# A nanobody against the helix and strand face of HPr

A leucine projects from a helix of the phosphocarrier protein HPr from Eubacteriales, with serines nearby and an aspartate-bearing strand alongside. This surface was the target for a 122-residue nanobody.

Target sequence: MSQIRIKLNETADVREFVKAAEKCDFDVDICYGSAMVDAKSILGIISLGLAKILTVQCHGENKDFVREISKFAVA

Starting nanobody: QVQLQESGGGLVQAGGSLRLSCAASGTTLSIYVVGWYRQAPGKERELVASILIDGSTIYADSVKGRFTISRDNAKNTVYLQMNSLKPEDTAVYYCAVAYPGYGGGRSSREYWGQGTQVTVSS

Here is the predicted structure of the unmutated complex.
Amino acid sequence: MSQIRIKLNETADVREFVKAAEKCDFDVDICYGSAMVDAKSILGIISLGLAKILTVQCHGENKDFVREISKFAVA
Amino acid sequence: QVQLQESGGGLVQAGGSLRLSCAASGTTLSIYVVGWYRQAPGKERELVASILIDGSTIYADSVKGRFTISRDNAKNTVYLQMNSLKPEDTAVYYCAVAYPGYGGGRSSREYWGQGTQVTVSS
């Protein structure tokens, strides 16, 4: 699965993203520069910062997850 | 070794106020994002407030305007001022800190306190 770049502008976006990631039965990571957090951790994602372009790394495939987070995607 | 100690919980009547404290040892809170979570029986743990390293604050919609998070770096302590309390605020409240992993390192590290009970009677 290719890496997906997203932007989460407010805490509601973070909560929605985390709920989607929690449905995956594999690890999902979010990266910003050299920093990496568990995509299933709200506080972890907030520690990277809101309104930043983040990279989502999936360690598996879930088409529903990709569809659900596509509203946060950036080119 | 990082340890977080919550205090200030208790029983309060609806409409009342409480101030929770989260004191840290073994680290400096100013380098972390600090959050307050709560968990009512049979419910998922939810983030209710957080304070970022730059001092900006974030609140859950259910507590906006009623709760205020603040940090005193000199005391290495984070506070949660809870006003206009409602019975639905009844929960165990947890202080937590997080920071990202680096250099391909795994998992952000999260440290949690033991929790403090808040009970709001109607």

All structures and outcomes here came from computation, and none was measured in an experiment. Residues are numbered sequentially along each chain, not by an antibody scheme. Each candidate was built on the best design so far, called the template, and compared with it.

In the starting model, the target's Leu43 was surrounded by the nanobody's Val33, Tyr37 and Ala98. The nanobody's CDR2 lay against target Ile46 and Leu50, while its CDR3 ran past target Met36 and Val37 and reached Asp27 and Asp29.

## CDR1 and CDR3 around the Leu43 helix

The first candidate, V33M in CDR1, had an unfavorable predicted effect on binding. Val33 had rested against the target's Leu43 and Ser47, whereas the methionine variant could not be placed reliably. A long, flexible side chain may have needed more room than the helix allowed.

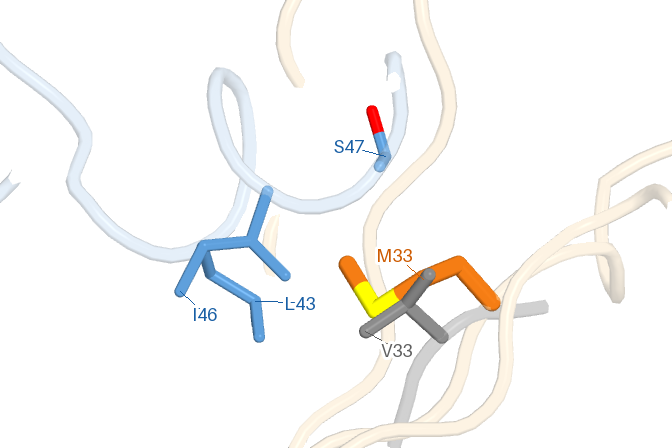
V33M beside target Leu43, Ile46 and Ser47, with the old side chain in gray, the new one in orange and target residues in blue. In every panel, a dashed line is a polar contact in that particular model; the discussion ignores those that don't recur across predictions.

Set against the template, A98Y in CDR3 was predicted to bind far better. Ala98 had reached only the target's Leu43. Tyrosine kept that contact, spread across Val37, Asp38, Ser41 and Gly44, and hydrogen-bonded to the Asp38 backbone. Some backbone hydrogen bonds elsewhere were lost, but the ring apparently more than compensated by filling the space between helix and strand. This candidate became the template.

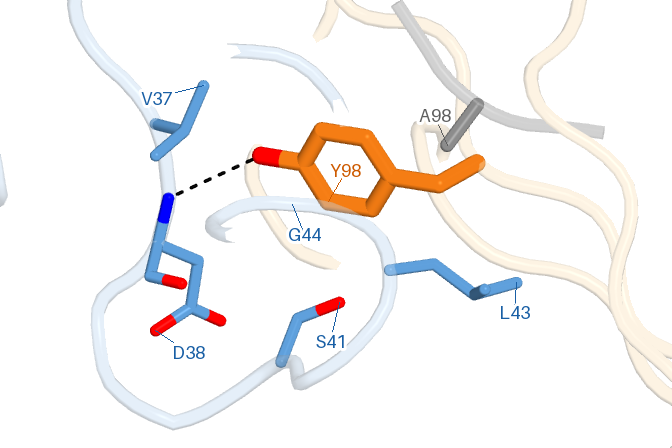
A98Y with target Val37, Asp38, Ser41, Leu43 and Gly44.

Introducing G35W in CDR1 together with Y102I in CDR3 left a much weaker predicted binder. The nanobody's Gly35 had only grazed target Leu43, and its Tyr102 had no consistent partner. The double mutant had no dependable pose. Tryptophan could well have crowded the helix, but this candidate could not separate the two mutations.

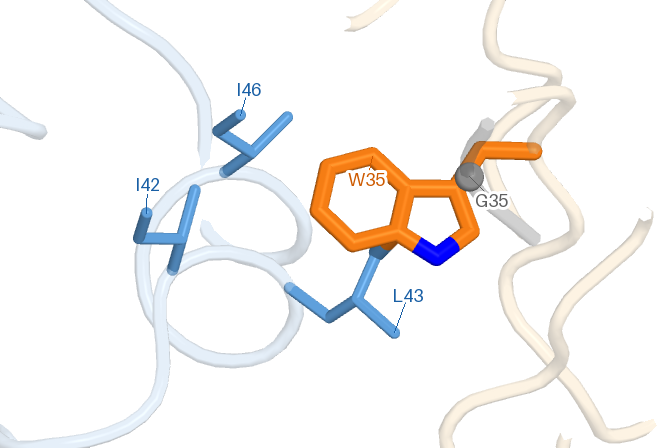
G35W, from the G35W/Y102I candidate, with target Ile42, Leu43 and Ile46.

The computed effect of V34S in CDR1 was strongly unfavorable. Valine had scarcely reached the target's Leu43, and serine made no lasting contact. Neighboring contacts were reshuffled, with the nanobody's Val33, Leu47 and Leu52 losing target Leu43, Ile42 and Ile46, respectively. This position usually faces a nanobody's core, so a small polar residue may have undermined the support for the binding surface.

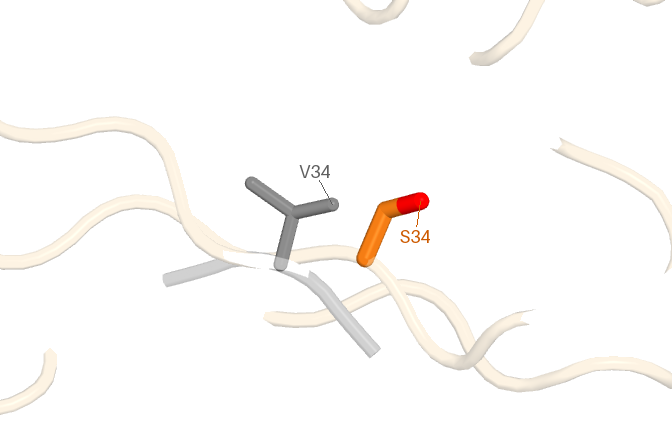
V34S, with no target residue close enough to be drawn.

Compared with the template, Y98L was far inferior in predicted binding. Leucine still touched the target's Leu43 and Gly44, but gave up Val37, Asp38, Ser41 and the backbone hydrogen bond. Hydrophobicity alone seemed insufficient here: like alanine, leucine lacked the reach and the hydroxyl of tyrosine.

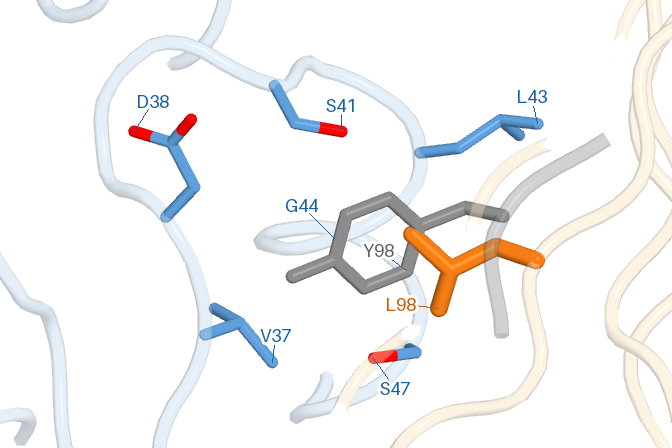
Y98L with target Val37, Asp38, Ser41, Leu43, Gly44 and Ser47.

Swapping in G35L gave a much weaker binder in the model. Glycine had sat just within reach of the target's Leu43, and with leucine no trustworthy pose emerged. A bulky residue here was thus enough to do damage alone, perhaps by occupying space that Leu43 needed.

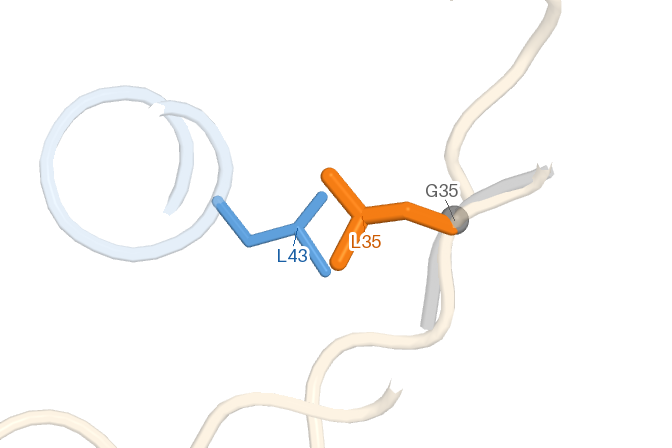
G35L near target Leu43, with the variant laid onto the earlier design's pose.

For V33T, the predicted effect was favorable. Threonine gave up valine's contact with target Leu43, but stayed against Ser47 and hydrogen-bonded to it. It has nearly the shape of valine, so it probably preserved a compact fit that methionine could not, while offering the serine a polar partner. The template now carried V33T/A98Y.

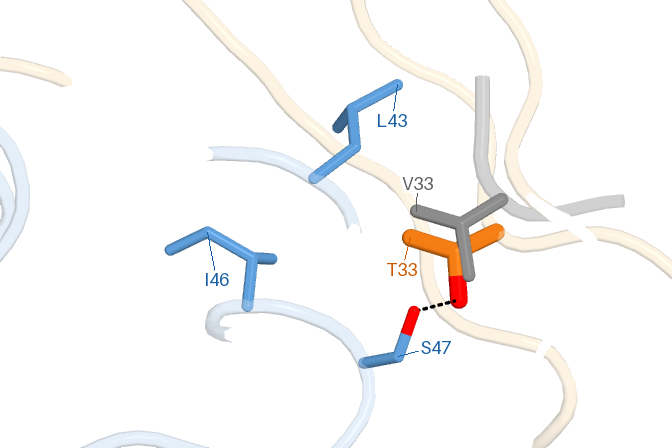
V33T with target Leu43, Ile46 and Ser47.

When G35S was set against this template, its computed binding was far worse. Serine, like glycine, only brushed the target's Leu43. Although some contacts appeared elsewhere, the nanobody's Thr33 lost its hydrogen bond to target Ser47, its Leu47 left Ile42, and its Tyr98 left Ser41. Even a small side chain seemed to disturb the seating of the helix.

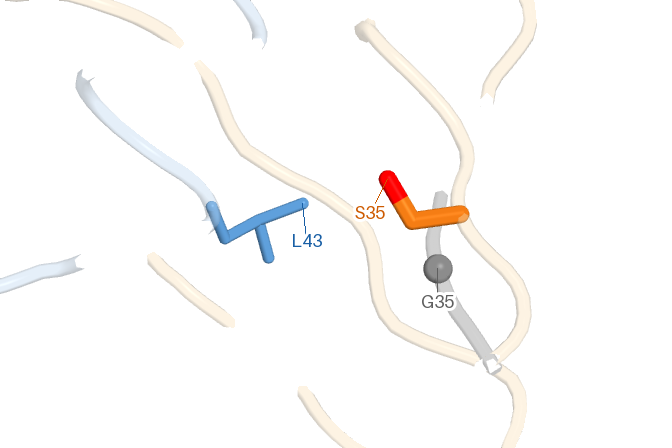
G35S beside target Leu43.

## CDR3 along the strand and the acidic patch

Introducing Y99S/G101W in CDR3 made a stronger predicted binder. Position 99 had no stable target contact before or after, and Gly101 had none in the template. Trp101 lay across the target's Asp29, Met36, Val37 and Asp38, and the main-chain hydrogen bond to Met36, present in the starting design, returned. The nanobody's Thr33 also regained target Leu43, and its Pro100 and Tyr102 met Val37 and Ala35. The broad indole offered a plausible explanation, but neither mutation was tested alone. Both were carried forward.

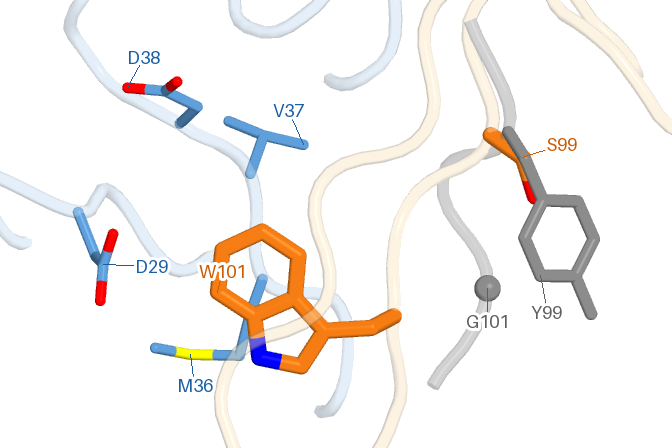
G101W/Y99S with target Asp29, Met36, Val37 and Asp38, the old binder laid onto the new pose.

The modelled effect of V97Y in CDR3 was unfavorable. Both valine and tyrosine were marginal neighbors of the target's Leu43, so the larger ring added no useful contact. The nanobody's Leu47 lost target Ile46, hinting at a shift, but the contacts gave no clear explanation.

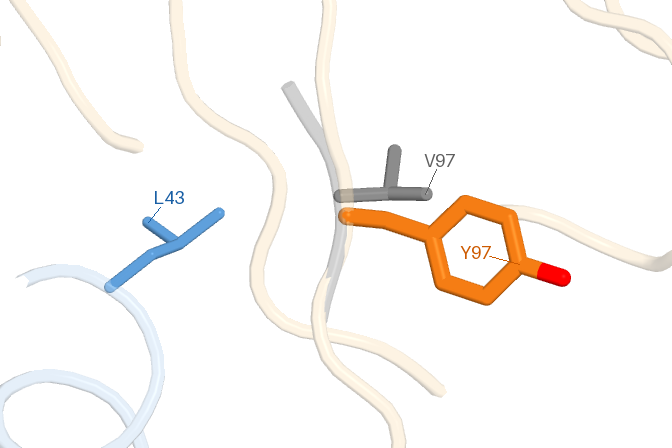
V97Y near target Leu43.

Against the template, W101R showed inferior predicted binding. Arginine formed a salt bridge with the target's Asp29 and kept both the packing and the main-chain hydrogen bond at Met36, but it no longer covered Val37 or Asp38. An exposed charge pair apparently could not replace the flat surface of the indole.

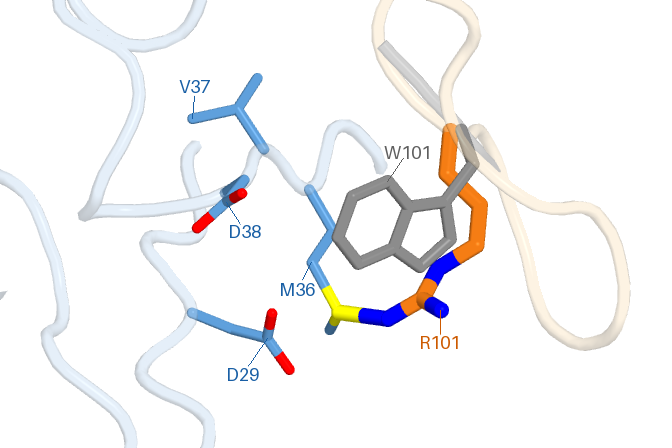
W101R with target Asp29, Met36, Val37 and Asp38.

Swapping in W101Y also left a weaker predicted binder. Tyrosine retained tryptophan's contacts with target Met36 and Val37, including the main-chain bond, and hydrogen-bonded to Asp29, but fell short of Asp38. Since both replacements offered Asp29 a polar partner, breadth of coverage seemed to matter more here.

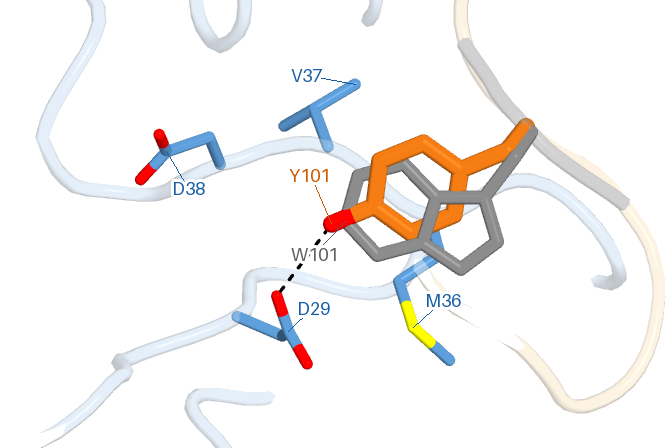
W101Y with target Asp29, Met36, Val37 and Asp38.

P100I in CDR3 had an unfavorable computed effect. Proline had touched the target's Val37, and isoleucine added Ala35 and Ser47, so the contacts did not account for the result. Proline's constrained backbone may have helped hold the loop in shape for the neighboring Trp101.

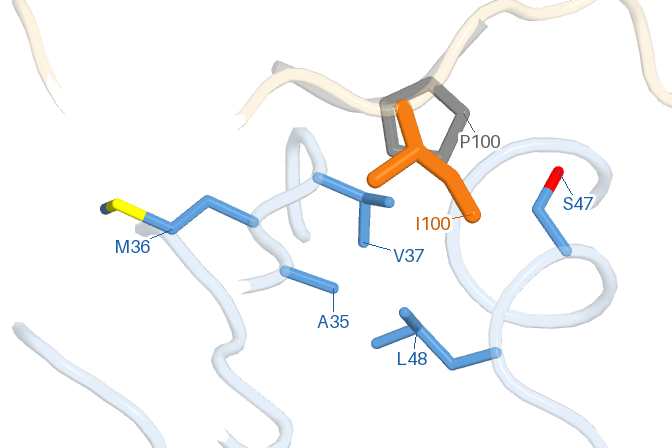
P100I with target Ala35, Met36, Val37, Ser47 and Leu48.

Beside the template, R106M in CDR3 was predicted to bind far worse. Arg106 had formed salt bridges with the target's Asp27, Asp29 and Asp38, while methionine found no regular partner. The nanobody's Trp101 also lost target Asp29, Val37 and Asp38. The arginine therefore seemed both to complement the acidic patch and to keep the loop against it.

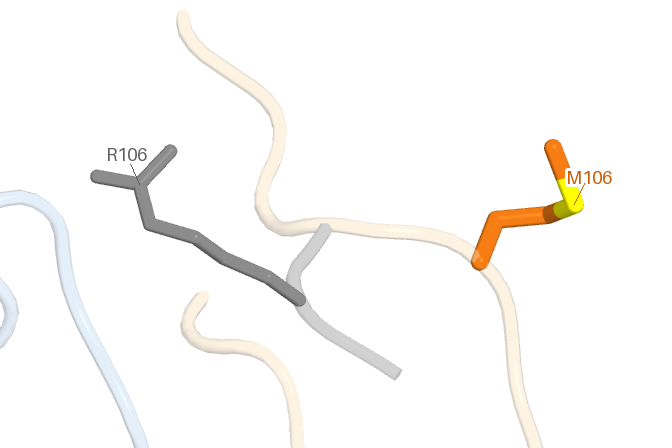
R106M, with the old binder laid onto the new pose and no target residue close enough to be drawn.

Substituting R106Q likewise produced a much weaker predicted binder. Glutamine kept none of arginine's contacts with the aspartates, and the nanobody's Trp101 again lost target Asp29. With neither a nonpolar nor a polar neutral residue able to stand in, the positive charge, probably helped by arginine's reach, looked decisive.

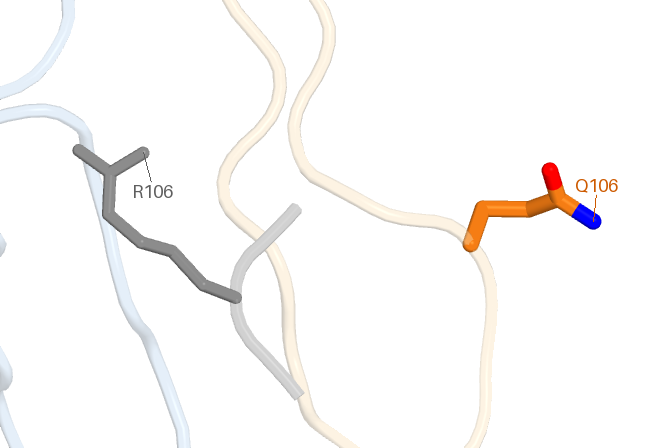
R106Q, shown with the old binder laid onto the new pose and no target residue within drawing range.

## The rim at Ser41, Ser34 and Leu50

The predicted effect of E110V in CDR3 was strongly unfavorable. Glu110 had hydrogen-bonded to the target's Ser41, at the start of the Leu43 helix. Valine, short and nonpolar, hardly reached that serine, and the nanobody's Leu47 lost target Ile46. The carboxylate may have been an anchor for this end of the helix.

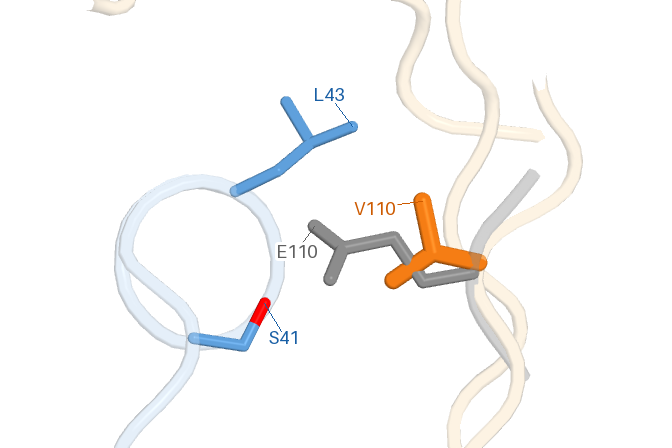
E110V with target Ser41 and Leu43.

Set against the template, Y102S was about equal in computed binding and was not adopted. Tyr102 had touched the target's Ser34 and Ala35, while serine kept only Ser34. The ring evidently contributed little at this edge.

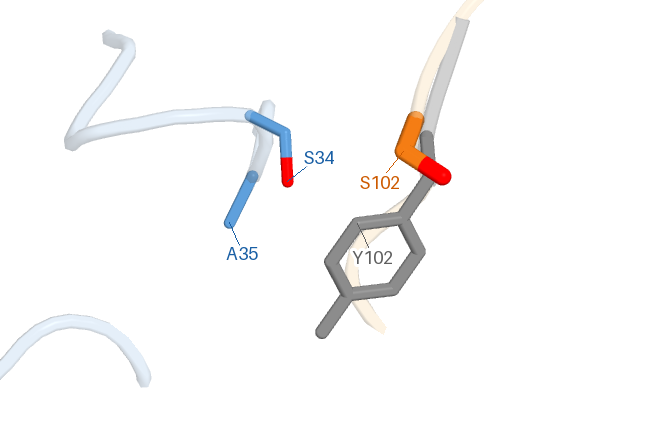
Y102S with target Ser34 and Ala35.

Swapping in E110Y left a much weaker binder in the prediction. Tyrosine preserved the hydrogen bond to target Ser41 and added packing against Ser41 and Leu43. However, the nanobody's Tyr37 lost its hydrogen bond to the Leu43 backbone, and its Leu47 lost Ile46, although CDR2 gained contacts. A bond to Ser41 was therefore not sufficient. Together with the valine result, this suggested that glutamate's charge or shape mattered too.

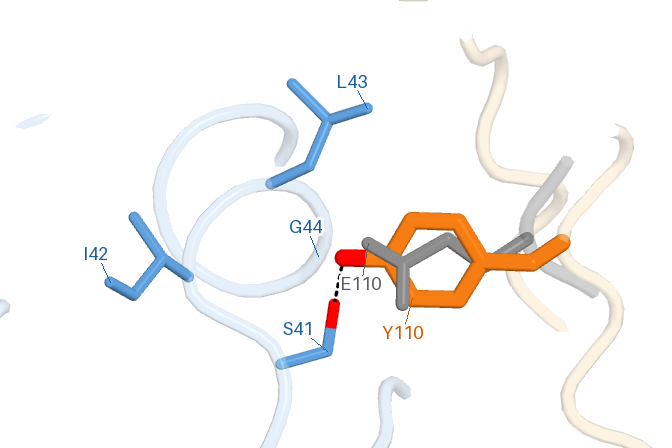
E110Y with target Ser41, Ile42, Leu43 and Gly44.

I58V in CDR2 had essentially no predicted effect, and isoleucine was retained. Either side chain rested against the target's Ile46 and Leu50, so this hydrophobic contact appeared to tolerate one carbon fewer.

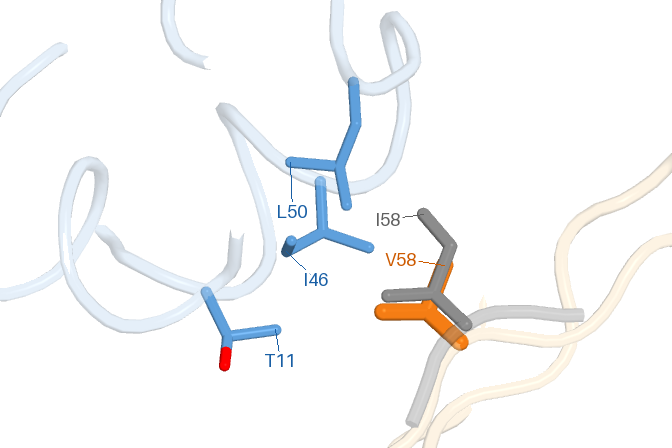
I58V with target Thr11, Ile46 and Leu50.

## The assembled interface

The best design carried V33T/A98Y/Y99S/G101W. It was predicted to bind far better than the starting nanobody, and its interface was modelled with confidence.

Final nanobody: QVQLQESGGGLVQAGGSLRLSCAASGTTLSIYTVGWYRQAPGKERELVASILIDGSTIYADSVKGRFTISRDNAKNTVYLQMNSLKPEDTAVYYCAVYSPWYGGGRSSREYWGQGTQVTVSS

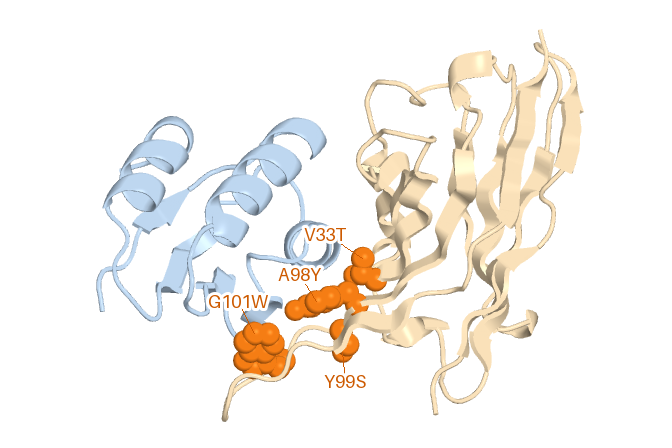
The final complex, with the target in pale blue, the nanobody in pale orange and the side chains that differ from the start as orange spheres.

Around the target's Leu43 helix, the predictions favored a close fit. Nanobody position 98 preferred tyrosine, which spanned helix and strand and bonded to the Asp38 backbone. Position 33 preferred a compact threonine, though its hydrogen bond to Ser47 was absent from the final model. Position 35 did best as glycine, and positions 34 and 97 as valine.

Along the strand, the predictions favored a broad tryptophan at nanobody position 101, proline at 100 and a positively charged arginine at 106 facing the target's aspartates. Glutamate was preferred at 110, opposite target Ser41. Positions 58 and 102 tolerated the smaller residues tried. The framework residues went untested, but in the final model Tyr37 held target Leu43, Leu47 covered Ile42 and Ile46, and Glu44 and Glu46 paired with the basic patch of Arg15 and Lys19.

The predictions argued against adding a side chain at nanobody position 35, lengthening 33, enlarging 97, shrinking 98 or neutralizing 106 or 110. They also cautioned against trading aromatic coverage at 101 for a polar bond, or assuming that extra contacts at 100 or 110 would improve binding.